Minibinder edits against a phosphoglycolate phosphatase

A helical tyrosine, able both to pack with its ring and to hydrogen-bond through its hydroxyl, meets the starting binder on the surface of phosphoglycolate phosphatase from Treponema phagedenis. The binder is a helical miniprotein of 66 residues. All structures and outcomes here are computed predictions, and none comes from an assay.

Target sequence: MIKACIFDLDGTLIDSLDSIHYFVNTETAKHGISPVPRETFRYFVGDGAKILIQRVLAYHNINDKELEQKIIRDYNAAYDSNYMYLCTVYEGIHELIAELKKKNIRLSVLSNKPHPTTEKIVTAFFGEGTFSPLFGQREGVPIKPNPQAIYEILDILQVKNEECLYIGDTSIDINTGNAAGLPTIGVLWGFRDRENLEKAGAKTIIQKPMDLLRYL

Starting binder: NAEEHFKAVEKMMKELGDEFGFSEEQREEFKKIVEEYKKKGGDTPEDKAEFKKAFDKLLKKIFKEN

Here is the predicted structure of the unmutated complex.
């Protein structure tokens, strides 16, 4: 019996590709760096700001650690200061959350996005207290696919691994849920396709948010 | 130097391949794109544009065929 759901944020709860693309391009433009095309850019997101910026700079054949660190900091700060810009909730997510609450299923978020920005976004779109615990990237805690933050969430919720679904849209999410021994659901409305999720080891893949109710 | 710049490109290619499970054939296609870029020196806007076009096209091919 499922008692809890842990959701990824970007590409799972919120449609944030255009937002991420905007903030990266705004900060890189200050250094004379042109945008990565949106269709390529979508494959760079999902692994946190450090890897994202490394990929953007590599795409432009730039290997400059000092510049990388500056852009990461400025990007994170800019995003935090305007955290809802060009972000939307995926169709069907609000309905799904309402149904899960009616079933007394505990809701949590785990994201590689910085924790302060994650809190702001989730609170603004879903209301304070809807997701608890709610974790972004925190100093001293390894990011996904390391399962450490999942074990922390399970302990806070007092639920067993098999009682908790992990839901995400990328291979990182599949790897995280599998590493933690959670039943793991891949979603097709986010940043990756079915084949990518299957190659990562996804055993269950859904097309619409409301389909999740079948796996409770 | 030129070799140091290409290390970031090569690292990105390896990481994408590992993350998305690229086949040995797909990884070899990316290596060929990087080798051609290195051979041309990668110095001019034209060389960079040619690399980006080839990279974007191969990514698109991989994710639509697989």
């Amino acid at each position: 019996m499922i008692k809890a759901c842990i959701f990824d944020l970007d590409g799972t709860l919120i449609d944030s590709l255009d937002s991420i693309h905007y903030f990266v391009n705004t900060e890189t433009a200050k250094h004379g760096i042109s945008p990565v095309p949106r269709e390529t850019f979508r494959y760079f997101v999902g692994d946190g700001a450090k890897i994202l910026i490394q990929r953007v700079l590599a795409y432009h054949n730039i290997n400059d650690k000092e510049l990388e660190q500056k852009i990461i900091r400025d990007y994170n700060a800019a995003y935090d200061s305007n955290y809802m810009y060009l972000c939307t909730v995926y169709e069907g997510i609000h309905e799904l959350i309402a149904e899960l609450k009616k079933k007394n299923i505990r809701l949590s978020v785990l994201s590689n996005k910085p924790h302060p920005t994650t809190e702001k976004i989730v609170t603004a779109f879903f209301g304070e207290g809807t997701f608890s615990p709610l974790f972004g990237q925190r100093e001293g805690v390894p990011i996904k696919p390391n399962p450490q933050a999942i074990y922390e969430i399970l302990d806070i919720l007092q639920v067993k691994n098999e009682e908790c679904l992990y839901i995400g849209d990328t291979s990182i999410d599949i790897n995280t849920g599998n590493a933690a021994g959670l039943p793991t659901i891949g979603v097709l409305w986010g940043f990756r396709d079915r084949e990518n999720l299957e190659k990562a080891g996804a055993k269950t893949i859904i097309q619409k948010p409301m389909d999740l109710l079948r796996y409770l | 130097n030129a070799e140091e710049h290409f290390k970031a490109v090569e690292k990105m290619m390896k990481e994408l391949g590992d993350e998305f499970g690229f086949s040995e054939e797909q990884r070899e296609e990316f290596k060929k794109i990087v080798e051609e870029y290195k051979k041309k020196g990668g110095d001019t806007p034209e060389d960079k544009a040619e690399f980006k076009k080839a990279f974007d096209k191969l990514l698109k091919k991989i994710f639509k065929e697989n």

That tyrosine is target Tyr59, which forms an aromatic patch with Tyr43 and Phe44. Target Asn61 and Asn63 lie on a loop to one side, and Arg55 and Arg192 supply positive charge. The binder covers this surface mainly with helices 1 and 3. Each round edits the incumbent, the best design so far, which is initially the starting binder.

Round 1. Variant A8W/D56I is predicted to be a severely compromised binder. In the incumbent, Ala8 on helix 1 rests against target Ala58 and Asn63, while Asp56 on helix 3 hydrogen-bonds to target Thr40 and Tyr59. The variant has no reliable docked structure. Tryptophan may crowd the alanine's place, and isoleucine cannot make those hydrogen bonds, but the two effects are not separated.

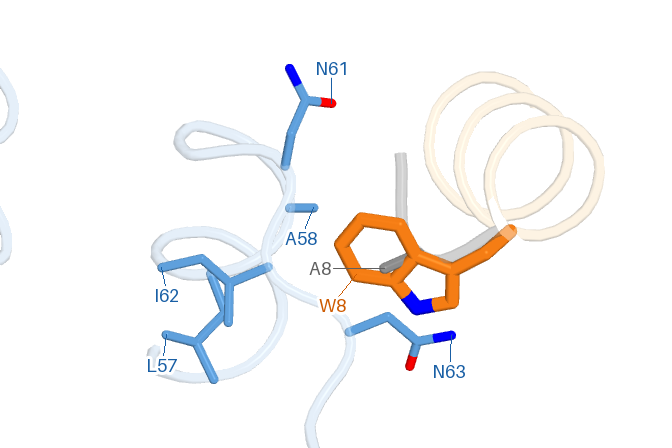
A8W near target Ala58, Asn61 and Asn63, with the old side chain gray, the new one orange and target residues blue. Each close-up shows one of several predicted models, with close polar atoms joined by dashes; the text follows the consensus of the predictions, so the two can differ.

Round 2. What F6Y/A8T does to predicted binding is reduce it sharply. Binder Phe6, on helix 1, lies against target Asn61 and receives a hydroxyl, while Ala8 becomes a β-branched residue less suited to a helix. The variant cannot be placed on the target with confidence, and either edit could be responsible.

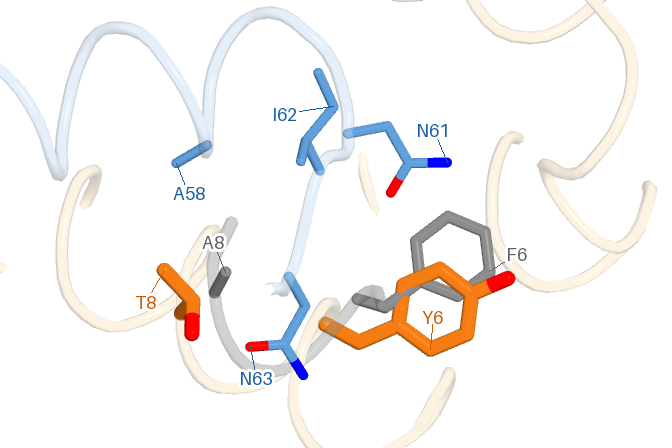
F6Y and A8T near target Ala58, Asn61, Ile62 and Asn63.

Round 3. It would seem that K52H leaves predicted affinity about where it was. Lys52, on binder helix 3, packs against target Tyr59 and His60 and hydrogen-bonds to the latter. Histidine gives up His60 but stays on Tyr59 and bonds to its backbone. Elsewhere, binder Gly21 and Glu65 gain hydrogen bonds to target Lys199 and Tyr43, and binder Asn66 stops packing on target Glu195. The exchanges appear to balance, and the incumbent stays.

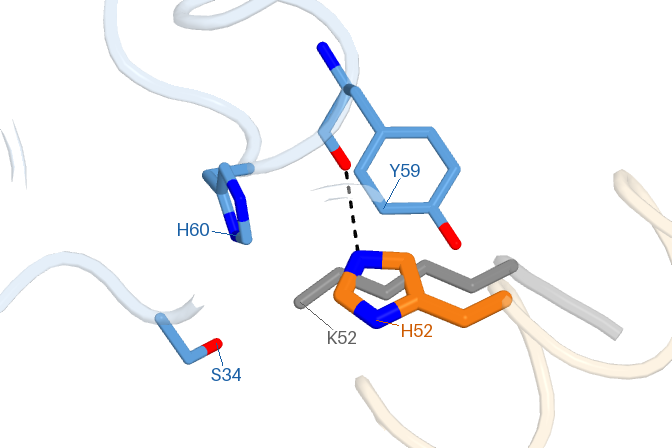
K52H near target Ser34, Tyr59 and His60.

Round 4. Carrying N66F, the binder is predicted to bind far worse than the incumbent. Its terminal Asn66 touches target Glu195 and hydrogen-bonds to it through the backbone. Phenylalanine lies against target Lys199 instead, and binder Phe55 loses target Thr40. A large nonpolar ring may suit this charged edge poorly and disturb the seating of helix 3.

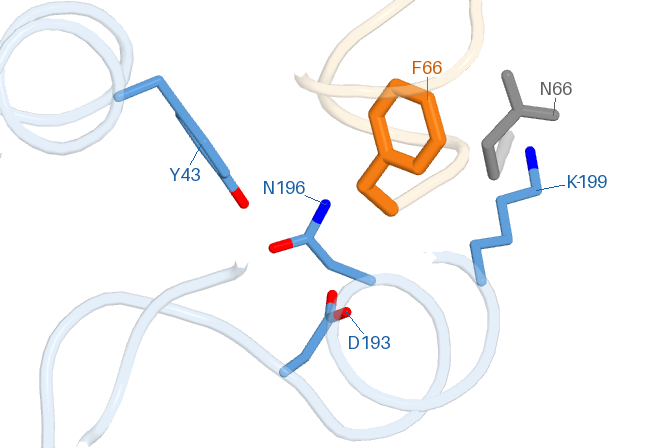
N66F near target Tyr43, Asn196 and Lys199, with the old binder laid onto the new pose.

Round 5. G21D/L59Y likely disfavors complex formation, and by a wide predicted margin. Binder Gly21 sits in a loop that grazes target Lys199, and binder Leu59, on helix 3, covers target Thr40. No dependable pose emerges. Aspartate could restrict the loop, or tyrosine could overfill the leucine's space.

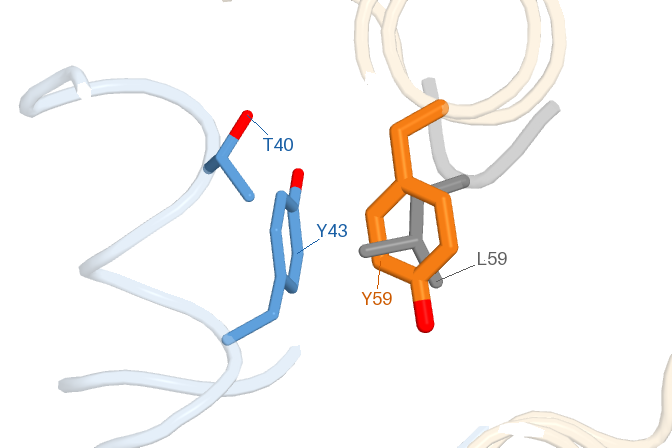
L59Y near target Thr40 and Tyr43.

Round 6. Introduced into this binder, F6Q is a predicted setback. Glutamine makes no lasting target contact where the phenylalanine ring lay on target Asn61, and binder Val9 also slips off that residue. The ring may help hold this end of helix 1 in place in a way a flexible polar chain does not.

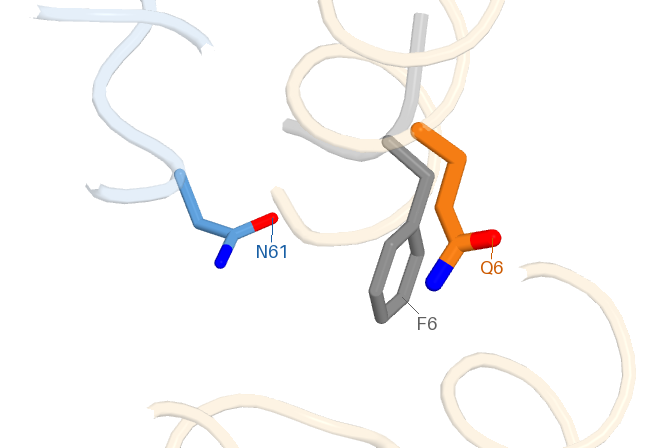
F6Q near target Asn61.

Round 7. Variant F63L behaves as a weaker binder in the prediction. Phe63, late in binder helix 3, packs on target Tyr43, whereas leucine keeps only a backbone hydrogen bond to it. Binder Ala8 and Val9 lose target Asn63 and Asn61. New contacts, including a salt bridge from binder Glu15 to target Arg55, evidently do not compensate. Leucine may lack the reach or shape to cover the tyrosine.

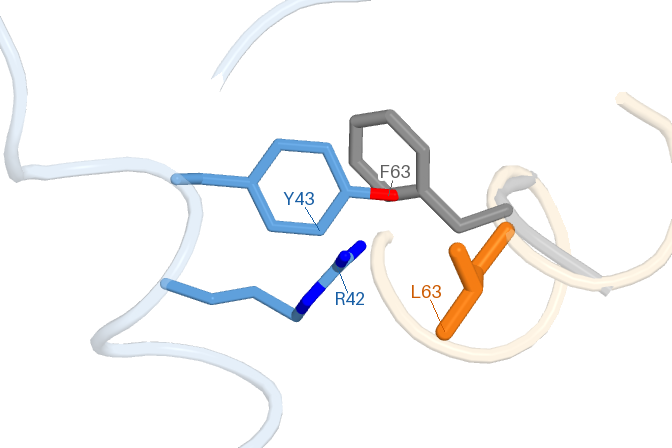
F63L near target Arg42 and Tyr43, with the old binder laid onto the new pose.

Round 8. The effect of V9Y/E19Y/F51K/D56S on modelled binding is a large reduction. On binder helix 1, Val9 touches target Asn61, and Glu19 forms salt bridges with target Arg55 and Arg192 despite the nearby negative charge of target Asp47. On helix 3, Phe51 brushes target Tyr59 and Asp56 hydrogen-bonds to it. The variant finds no convincing placement. Removing both carboxylates is a plausible cost, but no edit can be singled out.

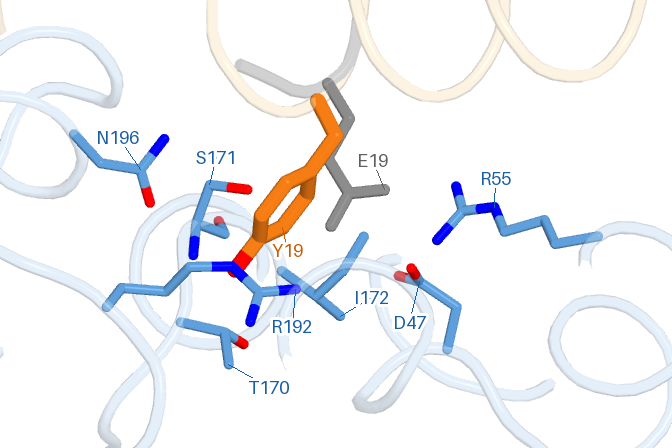
E19Y near target Asp47, Arg55, Ser171 and Arg192, with the variant laid onto the earlier design's pose.

Round 9. F20W seems to leave predicted affinity essentially unchanged. Phe20, at the end of binder helix 1, packs on target Tyr43, Arg192 and Asn196. Tryptophan loses Asn196, keeps the others and adds a hydrogen bond to the Tyr43 backbone. Binder Glu15 gains target Arg55, while binder Ala8 and Val9 lose their packing on the asparagine loop. There appears to be room for either aromatic, and the incumbent keeps phenylalanine.

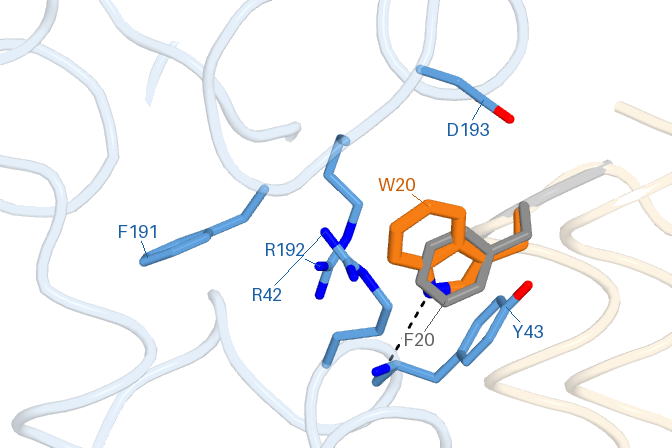
F20W near target Tyr43, Phe191 and Arg192, with the old binder laid onto the new pose.

Round 10. With E15L/F20M, the binder is expected to bind much worse than the incumbent. Glu15, on binder helix 1, only skims target Arg55, but leucine removes a complementary charge there. Methionine takes away the flat ring that meets target Tyr43 and Arg192. The resulting pose is too uncertain to read, and either loss could matter.

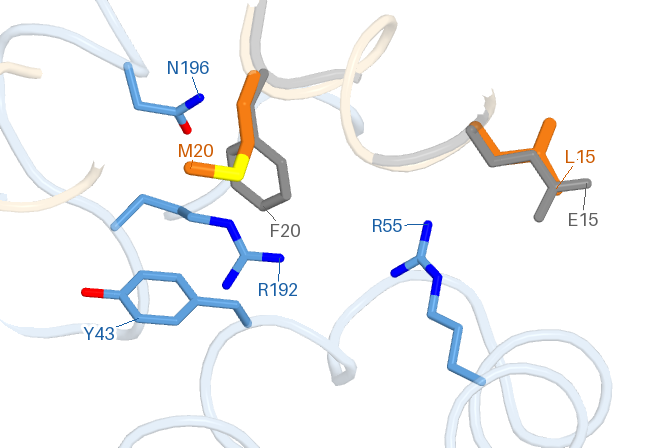
E15L and F20M near target Tyr43, Arg55 and Arg192, with the variant laid onto the earlier design's pose.

Round 11. F20Q/G42T/K52Y/N66H is predicted to strongly disfavor complex formation. The binder loses its ring against target Tyr43 and a loop glycine near target Asn61, while the residues facing target His60 and Glu195 both become rings. No trustworthy complex results. This fits a need for an aromatic at binder position 20, although the other edits prevent a firm conclusion.

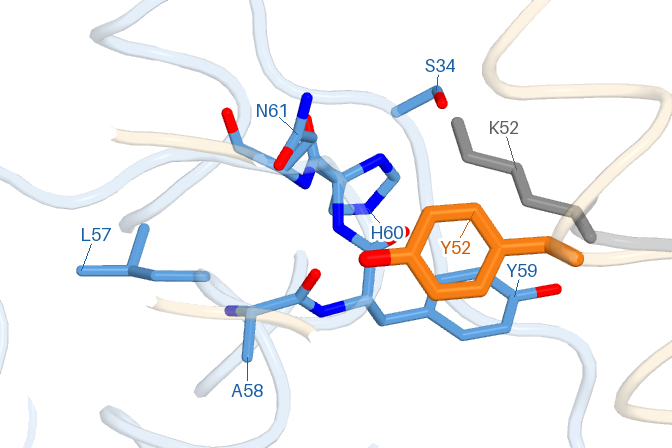
K52Y near target Ser34, Tyr59 and His60, with the variant laid onto the earlier design's pose.

Round 12. In this binder, F55L/N66M is a major setback for predicted binding. Phe55, on binder helix 3, spans target Thr40, Phe44 and Tyr59, while leucine reaches only Tyr59. Methionine at the terminus leaves target Glu195 and merely grazes Tyr43, and binder Glu4 and Val9 lose contacts with the asparagine loop. Poorer coverage of the aromatic patch is a reasonable explanation, but round 4 shows that editing position 66 alone can cost heavily.

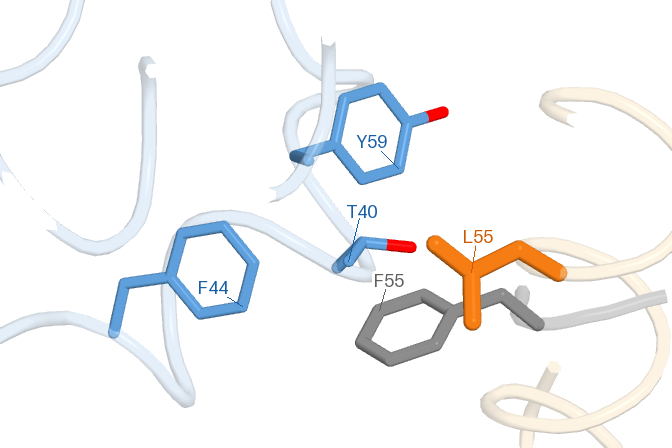
F55L near target Thr40, Phe44 and Tyr59.

Round 13. Variant M12I/F51L is modelled as a badly compromised binder. Met12 extends from binder helix 1 to target Phe44, Arg55 and Ala58, while binder Phe51 has only marginal contact with target Tyr59. The variant's position on the target is unresolved. Short, branched isoleucine may not follow methionine's path, or the loss of Phe51 may unsettle the binder's own packing.

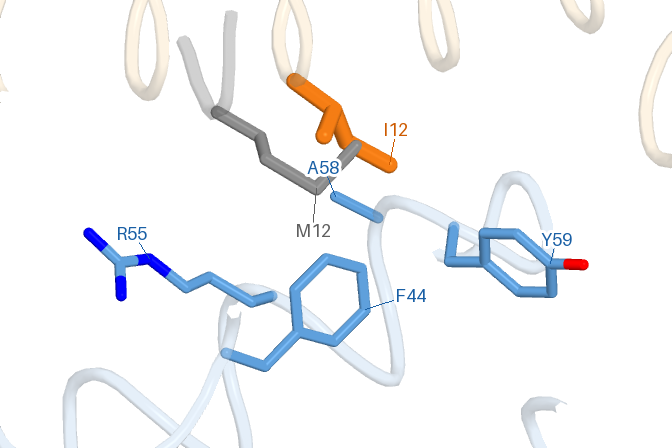
M12I near target Phe44, Arg55, Ala58 and Tyr59.

Round 14. What A8H does to computed binding is cut it steeply. Histidine touches target Ala58 and Asn63 just as alanine does, and the only contact lost is the packing of binder Asn66 on target Glu195, which went without penalty in round 3. The contacts do not explain the drop. Together with the tryptophan and threonine variants, it suggests that position 8 needs to stay small.

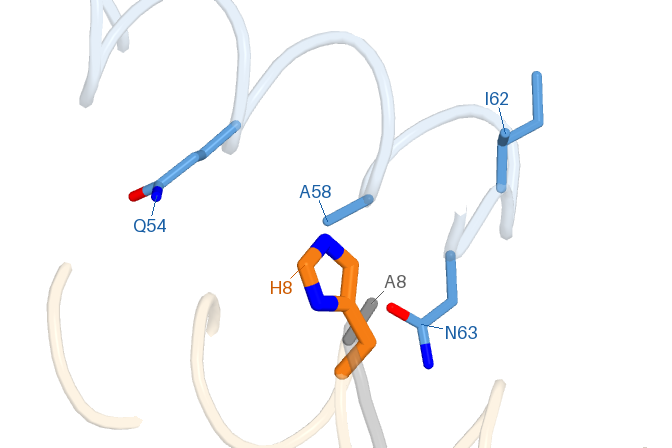
A8H near target Gln54, Ala58 and Asn63.

Round 15. It would seem that H5R/K52E leaves predicted affinity higher. On binder helix 1, arginine still packs on target Asn61 but lacks histidine's hydrogen bond to its backbone. Glutamate at binder position 52 keeps the packing on target Tyr59 and the hydrogen bond to His60, though it no longer packs on His60. Binder Asn66 stops packing on target Glu195. These contacts do not account for the gain, and both edits pass into the new incumbent.

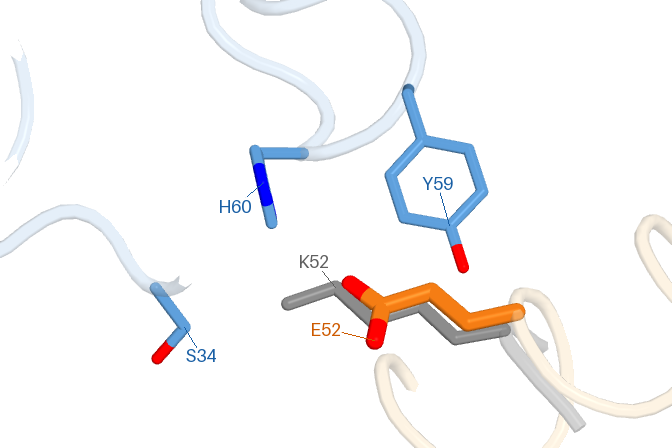
K52E near target Ser34, Tyr59 and His60.

Round 16. Carrying V34L, the binder is predicted to bind better than the incumbent. Position 34 is on binder helix 2, and neither valine nor leucine makes a persistent target contact. The benefit is presumably indirect, since leucine favors helices more than valine and may pack better within the binder. This variant becomes the incumbent.

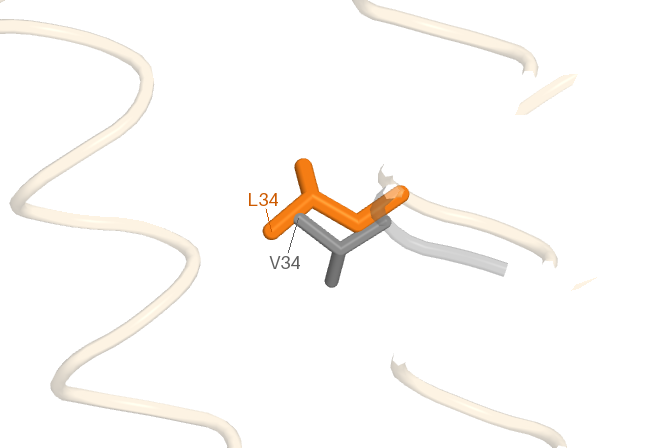
V34L, with no target residue close enough to be drawn.

Round 17. V9I/Y37L/E52R/F63M likely favors complex formation, according to the prediction. Binder Ile9 keeps target Asn61 and extends to Ala58, while Leu37 on helix 2 gives up tyrosine's packing and hydrogen bond with Asn61. Binder Arg52 lies along target Tyr59 and His60 and hydrogen-bonds to Ser34. Binder Met63 preserves packing on target Tyr43, as leucine did not. Binder Glu15 and Glu19 gain salt bridges to target Arg55 and Arg192, respectively, while Phe6, Ala8 and Leu16 shed some packing. The edits share the credit and are all kept.

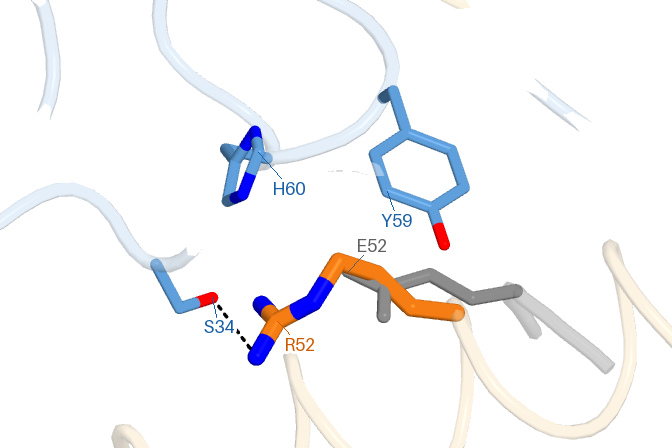
E52R near target Ser34, Tyr59 and His60.

The round 17 design is the best overall. It carries H5R/V9I/V34L/Y37L/K52R/F63M relative to the start, has a confidently modelled interface and is predicted to bind far better than the starting binder.

Final binder: NAEERFKAIEKMMKELGDEFGFSEEQREEFKKILEELKKKGGDTPEDKAEFRKAFDKLLKKIMKEN

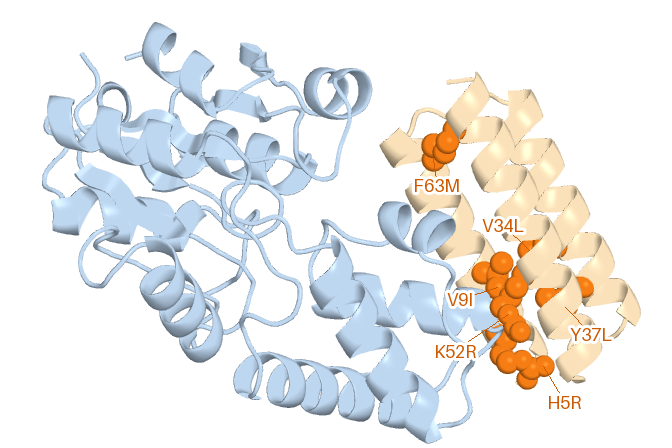
The final complex, with the target pale blue, the binder pale orange and the side chains that differ from the start as orange spheres.

The predictions favor broad nonpolar coverage of target Tyr43, Phe44 and Tyr59. Binder Met12, Leu16, Phe55 and Leu59 supply it, along with an aromatic at position 20 and methionine or phenylalanine at 63. Around this core, they favor binder Glu15 and Glu19 facing the target's arginines, and Asp56 bonding to target Thr40 and Tyr59. Support for many of these comes from contacts and combined edits, so individual contributions remain uncertain.

At the target's asparagine loop, the favored design uses binder Arg5 and Ile9. Binder position 52 accepts polar side chains of either charge that stay against target Tyr59, and leucine is preferred to valine at 34, away from the interface. The predictions argue against enlarging binder Ala8 or placing glutamine at 6, leucine at 63 or phenylalanine at 66. More tentatively, they discourage removing the rings at 20 and 55 or the carboxylates at 19 and 56.